# Substitutions in a minibinder against the cysteine protease Prp

The target, ribosomal-processing cysteine protease Prp from Bacillota: MIEGKIIKNEAKDIISISVMGHADSDEYGEDIICAAVSIYLTNTINTLTEIVEVEDFIEYEIGEGHFLLNVYYDNLDLEKKRETTLILESLKLALTSVEDSYGEYIKIVTEEVQ

The starting binder, 88 residues long: SSSDDILEEFIINQAEGLNAINPELMKDFLLVHVNLLVALKAEEEGEDDEEDKEELREELREIVEEMMDDPDVSPREIVEALMDKVRS

The two are predicted to dock like this:
């Protein structure tokens, strides 16, 4: 089971995405889902760091069976914030789409900061 | 705009990676992003007419479906066609 958590602030900006767990390697379809999720997460980090160039405004950790991204919007210029927001909303759409089709293997929860 | 260009390249990179794994995953990914592309166009143009937005969604979905049927068409060509329609 892959479990993802998306946290939004009061302004509805995505401030954190975490993904935990592994698909069961004994099932063919689960291996493909893990590969797709890995592509989404890796391409998101590469785009934010190399193209949008907001590495100073994010913290991320990638390891076996876990991914964490935190985003800090304070002092981020408006153009880069718009670009970051579009990329993160695209990632959210990709993850929830996989959940909609493969809900036995992946669950995504979106929460708001209290 | 630079936001459009960055999103386009991001979608292309994802589509290319997914197509290498399973073209049906790429198709599902592109179809779900139709909604984001329509929302982006509506924001840039101030469009709030739901009938016009749904018409664009259907046009973009048709582009994905028709171009996926052609084995000579690359993921980049599909995404570029979607963006051309959005920008037109």
């Amino acid at each position: 089971m892959i479990e993802g958590k998306i946290i939004k602030n009061e302004a509805k900006d995505i401030i954190s995405i975490s993904v935990m767990g592994h698909a069961d390697s004994d099932e063919y379809g689960e291996d493909i889902i893990c590969a797709a999720v890995s592509i989404y997460l890796t391409n998101t980090i590469n785009t934010l760091t190399e193209i949008v160039e907001v590495e100073d405004f994010i913290e991320y950790e990638i390891g076996e069976g876990h991914f964490l991204l935190n985003v800090y919007y304070d002092n981020l210029d408006l153009e880069k914030k718009r670009e970051t927001t579009l990329i993160l909303e695209s990632l959210k759409l990709a993850l929830t789409s996989v959940e909609d089709s493969y809900g036995e293997y992946i669950k995504i929860v979106t929460e708001e900061v209290q | 705009s630079s936001s459009d260009d960055i999103l386009e390249e991001f979608i292309i990179n994802q589509a290319e990676g997914l197509n290498a794994i399973n073209p049906e995953l790429m198709k599902d990914f592109l179809l779900v992003h139709v909604n984001l592309l329509v929302a982006l166009k509506a924001e840039e143009e101030g469009e709030d007419d739901e009938e016009d937005k749904e018409e664009l969604r259907e046009e973009l979905r048709e582009i994905v479906e028709e171009m996926m049927d052609d084995p000579d068409v690359s993921p980049r060509e599909i995404v570029e066609a979607l963006m051309d329609k959005v920008r037109s």

The site is mostly helical. The binder's first helix runs from target Glu83 past Asn43 and Tyr40 to Ile32, while its second follows target Tyr102, Ser97, Ser90 and Leu86. All structures and binding effects here are computed from models, with nothing measured. Each candidate is built on and compared with the template, meaning the best design so far.

## p.His33Asn

Binder His33, in helix 2, hydrogen-bonds to target Ser90 and rests against it. With p.His33Asn, the candidate is predicted to be a much looser binder than the template. No reliable bound arrangement emerges. Asparagine can also hydrogen-bond, but may lack the reach and flat surface of the ring.

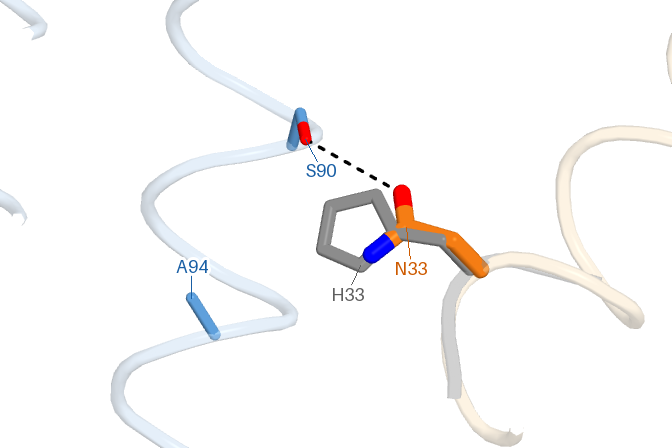
The p.His33Asn site with target Ser90 and Ala94, showing the old side chain in gray, the new one in orange and target residues in blue. Each close-up shows one of several predicted models, with close polar atoms joined by dashes; the text follows the consensus of the predictions, so the two can differ.

## p.Asn35Lys

Binder Asn35, also in helix 2, has no consistent contact with Prp. Substituting lysine yields a binder predicted to grip far more firmly, and this becomes the template. Lys35 makes no lasting contact either, so the interface does not explain the gain. Lysine's greater helix propensity is one possibility.

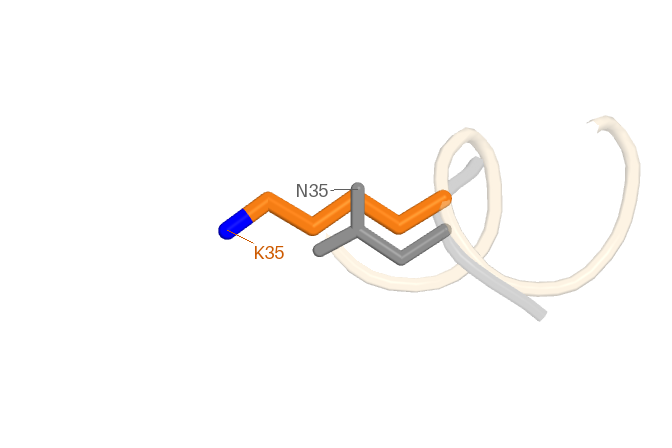
The p.Asn35Lys site, with no target residue near enough to draw.

## p.Gln14Ala

In helix 1, binder Gln14 lies against target Tyr40 and Asn43 and hydrogen-bonds to the latter. If you make p.Gln14Ala, predicted binding goes down. Alanine only grazes target Ile39 and Asn43. A new backbone hydrogen bond from binder Phe10 to Asn43 apparently cannot replace the long polar side chain.

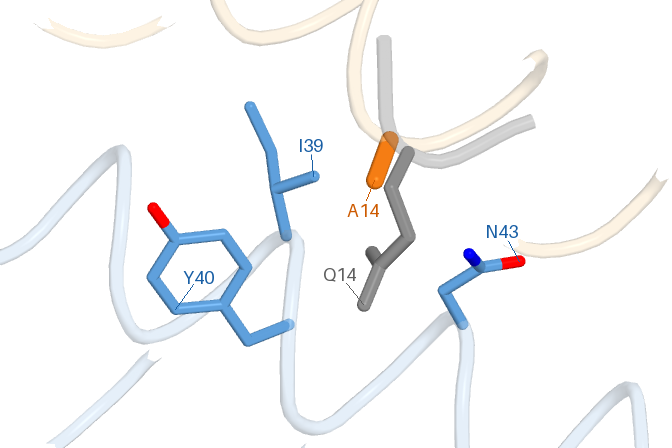
The p.Gln14Ala site with target Ile39, Tyr40 and Asn43.

## p.Leu36Ile

Binder Leu36 sits against target Ser90 from helix 2. In the models, p.Leu36Ile weakens binding greatly. Isoleucine still meets Ser90 and also reaches target Leu93, so lost contact is not the explanation. Branching next to the backbone may fit this spot poorly.

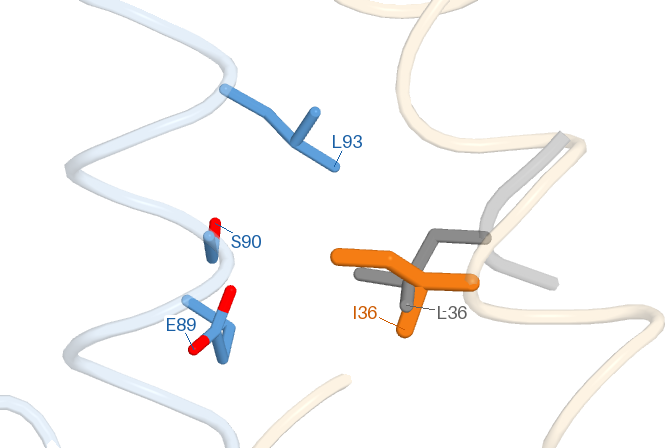
The p.Leu36Ile site with target Glu89, Ser90 and Leu93.

## p.Ser3Met, p.Leu25Arg and p.His33Arg

Binder Ser3 brushes target Glu79, Arg82, Glu83 and Leu86, and Leu25 leans on target Ile32. His33 bonds to target Ser90 and contacts Leu93 and Ala94. Together, these substitutions are predicted to reduce affinity sharply. The complex has no dependable placement. Arginines beside nonpolar surfaces are plausible culprits, but no substitution is isolated.

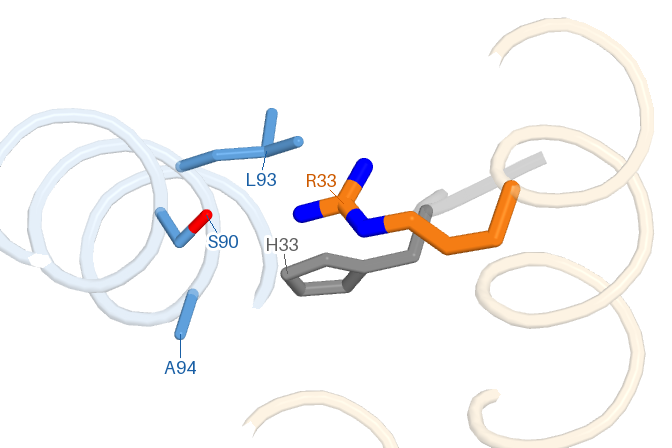
The p.His33Arg site with target Ser90, Leu93 and Ala94.

## p.Leu18Lys

Binder Leu18, in helix 1, covers target Ala36 and Tyr40. The p.Leu18Lys candidate is predicted to bind much more loosely than the template. Lysine keeps Tyr40 but leaves Ala36, which binder Ile21 picks up, and binder Gln14 loses its bond to target Asn43. A charge is probably costly on this hydrophobic patch.

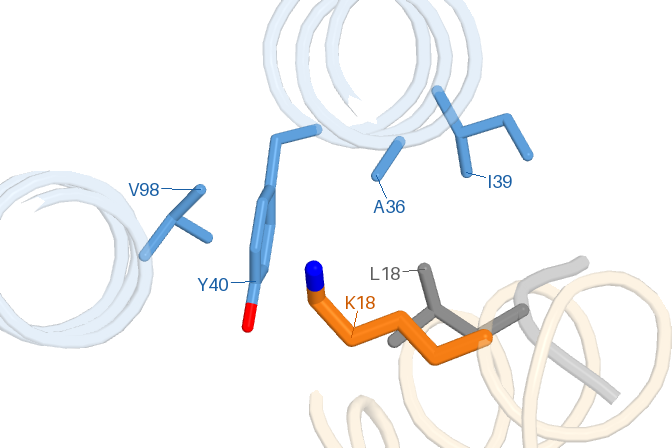
The p.Leu18Lys site with target Ala36, Ile39, Tyr40 and Val98.

## p.Ile21Gln and p.Leu36Ile

Binder Ile21, late in helix 1, contacts target Ala35 and Ile39, while Leu36 meets target Ser90. The pair yields a far weaker predicted grip. Gln21 retains only Ala35, and Ile36 shifts to target Leu93. Since p.Leu36Ile alone already carries a large penalty, this says little about glutamine.

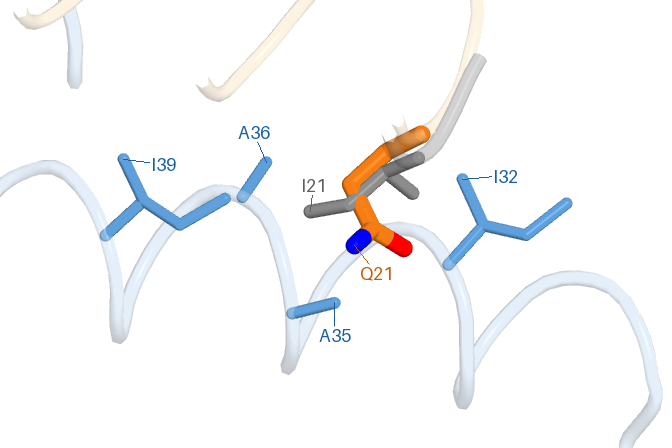
The p.Ile21Gln site with target Ile32, Ala35, Ala36 and Ile39.

## p.Phe29Val

From helix 2, binder Phe29 spans target Tyr40 and Ala94. Make it valine and computed binding drops. Val29 touches only Tyr40, and binder Gln14 switches its hydrogen bond from target Asn43 to Ser90. Valine seems too small to bridge the two target helices.

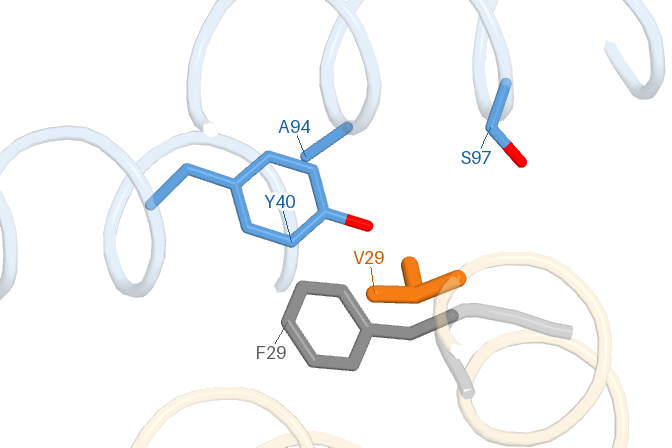
The p.Phe29Val site with target Tyr40, Ala94 and Ser97.

## p.Ile11Leu and p.Asp28Leu

Neither binder Ile11 in helix 1 nor Asp28 in helix 2 touches the target consistently. The two leucines are predicted to strengthen binding, and both enter the template. Leu11 skims target Ser90, and Leu28 settles against target Ser97. Extra nonpolar coverage may help, though the credit cannot be divided.

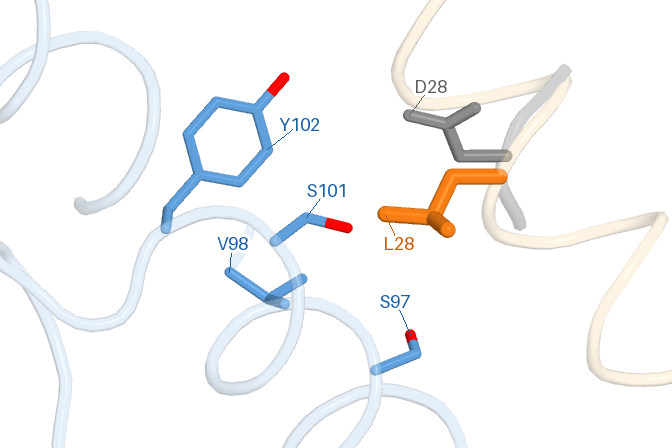
The p.Asp28Leu site with target Ser97, Val98, Ser101 and Tyr102.

## p.Ser3Leu

At the start of helix 1, binder Ser3 makes only glancing contact with target Arg82, Glu83 and Leu86. The p.Ser3Leu variant is modelled as affinity-enhancing and is carried forward. Leucine lies fully against these residues, probably using the aliphatic stems of the charged side chains. That appears to outweigh the contacts lost between binder Leu28 and target Ser97, and binder Leu36 and target Leu93.

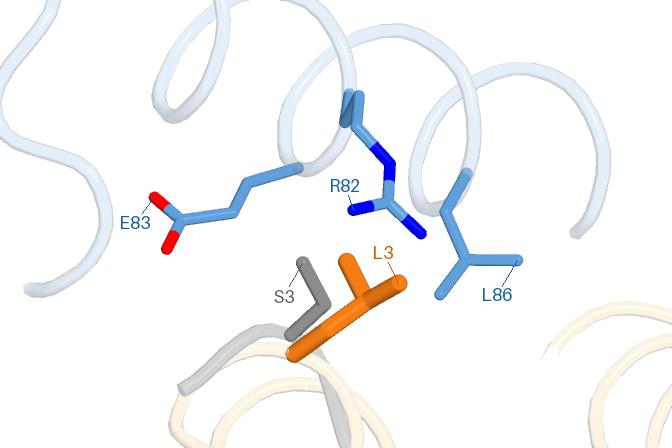
The p.Ser3Leu site with target Arg82, Glu83 and Leu86.

## p.Ile21Gln and p.Phe29Val

Binder Ile21 rests on target Ala35 and Ile39, and Phe29 on target Tyr40 and Ala94. This candidate is expected to be a far looser binder than the template. Gln21 keeps its partners, but Val29 loses Ala94, and binder Asn13 and Gln14 lose their bonds to target Asn43. The drop exceeds that for p.Phe29Val on an earlier template, hinting that a polar residue at 21 adds a cost.

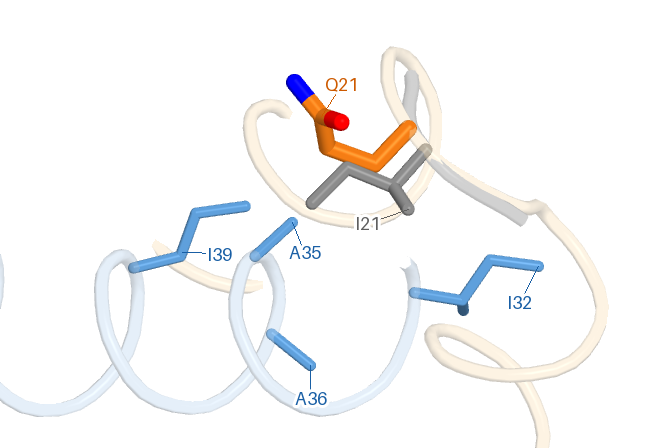
The p.Ile21Gln site with target Ile32, Ala35, Ala36 and Ile39.

## p.Glu9Asp, p.Ile21Val and p.Val32Leu

Binder Glu9 touches target Ile51, Ile21 touches target Ala35 and Ile39, and Val32 touches target Leu93 and Ser97. These substitutions yield a binder predicted to hold on much less firmly. Modelling finds no trustworthy binding position, so contacts cannot identify the cause. Each swap preserves chemistry but changes size, suggesting that shape matters at one or more of these positions.

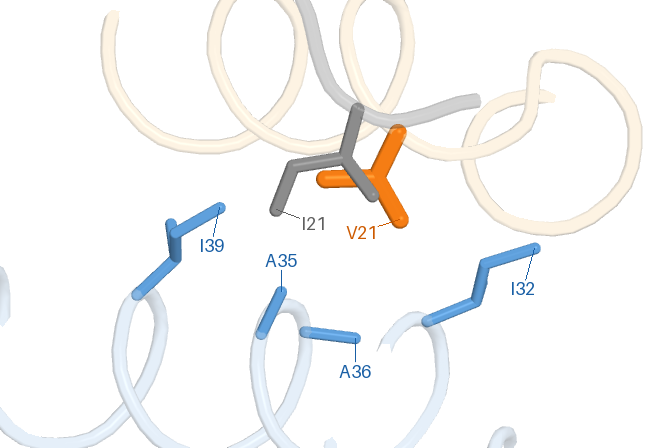
The p.Ile21Val site with target Ile32, Ala35, Ala36 and Ile39.

## p.Gln14Ile, p.His33Phe and p.Leu36Val

Binder Gln14 bonds to target Asn43 beside Tyr40, His33 bonds to target Ser90 beside Leu93, and Leu36 covers target Leu86 and Ser90. If you make all three substitutions, predicted binding falls. Ile14 and Phe33 still nestle against the target, but their side chains cannot hydrogen-bond, and Val36 scarcely reaches Leu93. Any of these losses could contribute.

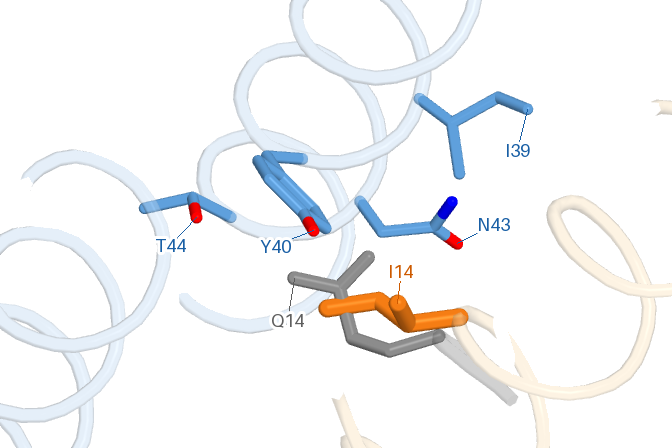
The p.Gln14Ile site with target Ile39, Tyr40, Asn43 and Thr44.

## p.His33Tyr

Binder His33 hydrogen-bonds to target Ser90 and lies against Leu93. In the calculations, p.His33Tyr weakens binding substantially. Tyrosine contacts both residues and bonds to the Ser90 backbone, but binder Phe10 loses target Thr44 and binder Phe29 loses target Ala94. The longer side chain may disturb its neighbours' seating, so a ring with a hydrogen bond is apparently not enough.

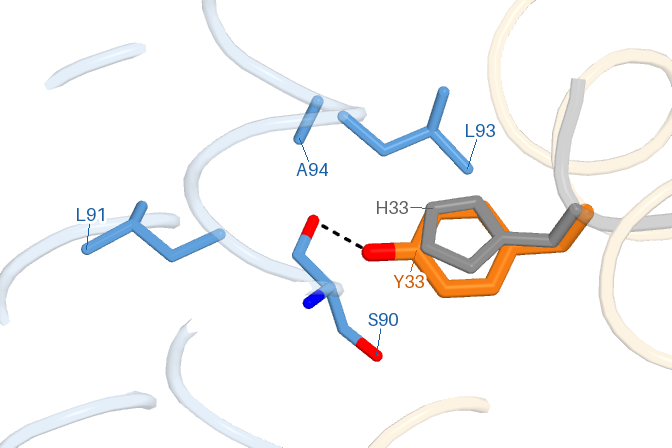
The p.His33Tyr site with target Ser90, Leu91, Leu93 and Ala94.

## p.Leu18Val, p.Leu25Ile and p.Leu28Val

Binder Leu18 covers target Ala36 and Tyr40, Leu25 meets target Tyr102, and Leu28 grazes target Ser97, Val98, Ser101 and Tyr102. This combination is predicted to enhance affinity and becomes the template. Val18 keeps its partners, Ile25 adds Ala36, and Val28 stays peripheral. Binder Gln14 gains a bond to the Tyr40 backbone, while Leu36 regains target Leu93. The group may allow a snugger fit, with no single substitution shown to be responsible.

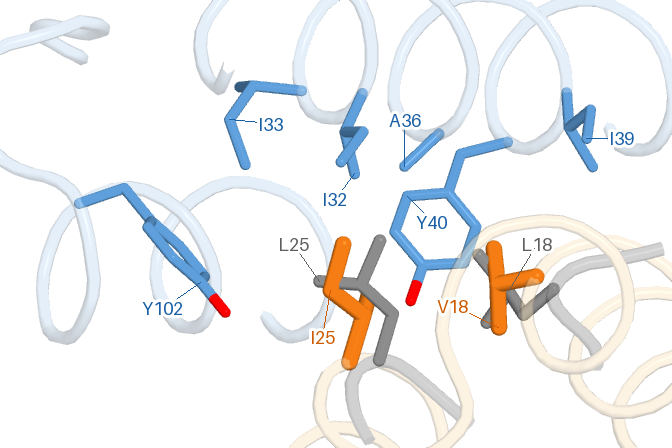
The p.Leu25Ile and p.Leu18Val sites with target Ile32, Ile33, Ala36, Ile39, Tyr40 and Tyr102.

## p.Ile25Leu and p.His33Gly

Binder Ile25 contacts target Ala36 and Tyr102. His33 now bonds to both the side chain and backbone of target Ser90 and touches Leu93. With both replaced, the candidate is predicted to be much looser than the template. Leu25 keeps its partners and adds target Ile33, whereas Gly33 makes no stable contact. Glycine, which removes the ring and tends to destabilize helices, is the likelier cause.

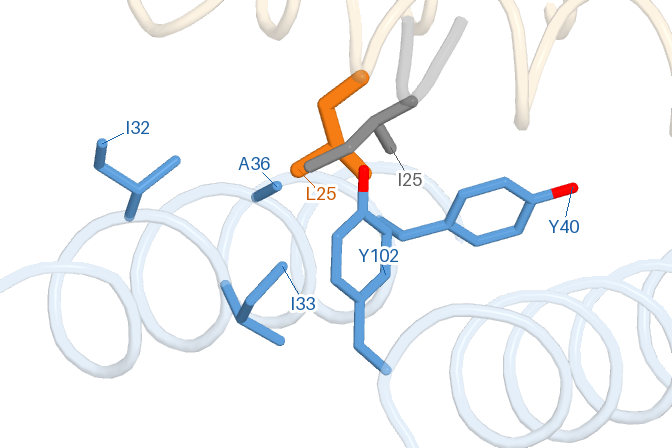
The p.Ile25Leu site with target Ile32, Ile33, Ala36, Tyr40 and Tyr102.

## p.Ile6Lys and p.Glu9Val

In helix 1, binder Ile6 sits among target Ile51, Glu83 and Ile87, and Glu9 leans on Ile51. These substitutions yield a weaker predicted grip. Val9 keeps Ile51, and Lys6 forms a salt bridge with Glu83 but loses Ile87. Binder Ser2 also loses its bond to Glu83. The new charge pair may not repay the lost hydrophobic packing, though valine's share is unknown.

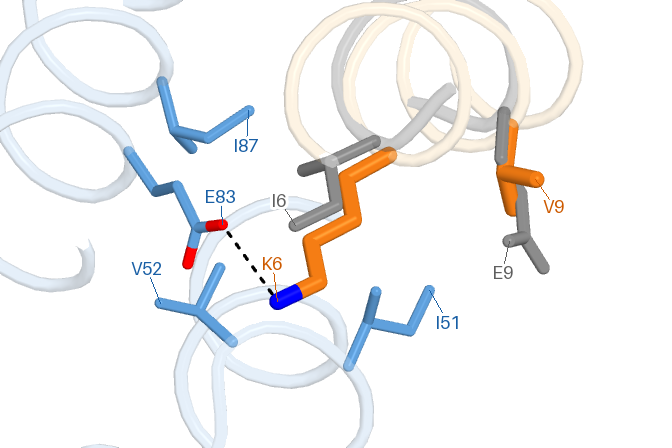
The p.Ile6Lys and p.Glu9Val sites with target Ile51, Val52, Glu83 and Ile87.

## p.Leu7Tyr

Binder Leu7, in helix 1, rests on target Leu86. If you make p.Leu7Tyr, modelled binding goes down steeply. Tyrosine keeps Leu86, but binder Ile6, Phe10 and Val18 lose target Ile87, Thr44 and Ala36, respectively. Although other contacts form, the bulky ring probably shifts the helix from its seat.

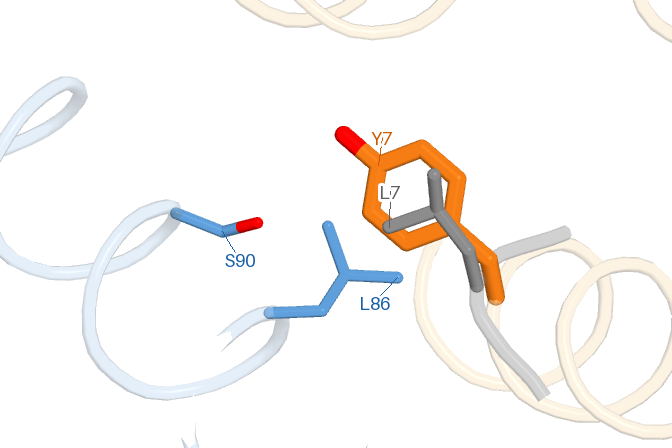
The p.Leu7Tyr site with target Leu86 and Ser90.

## The overall best design

Relative to the start, the best design carries p.Ser3Leu, p.Ile11Leu, p.Leu18Val, p.Leu25Ile, p.Asp28Val and p.Asn35Lys. It is predicted to bind far more strongly, with a confidently modelled interface.

Its sequence: SSLDDILEEFLINQAEGVNAINPEIMKVFLLVHVKLLVALKAEEEGEDDEEDKEELREELREIVEEMMDDPDVSPREIVEALMDKVRS

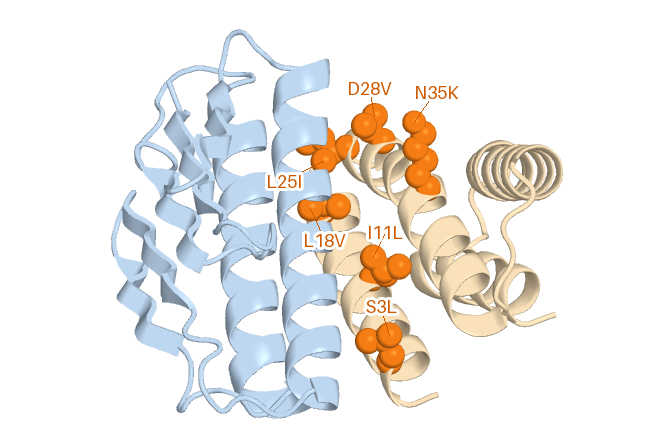
The whole final complex, with the target in pale blue, the binder in pale orange and side chains that differ from the start as orange spheres.

## What Prp wants from a binder

The predictions favor a largely hydrophobic face with precisely placed polar groups. Binder His33 belongs at target Ser90, since every candidate replacing it fares worse, and binder Gln14 suits target Tyr40 and Asn43. Binder Phe29 bridges target Tyr40 and Ala94. Binder Phe10, never varied, lies among target Thr44, Thr47, Ile87 and Ser90.

Around these, the models favor leucine at binder positions 3, 7 and 36, facing the area around target Leu86. Aliphatic side chains appear to suit positions 6, 18, 21, 25 and 32, though much of that evidence comes from combined substitutions. Lys35 brings a large predicted gain without steady target contact.

The predictions argue against charge at binder position 18, tyrosine at 7 or 33, a small side chain at 14 or 29, and isoleucine at 36. A new hydrogen bond or salt bridge offers no assurance of better predicted binding when the surrounding packing is disturbed.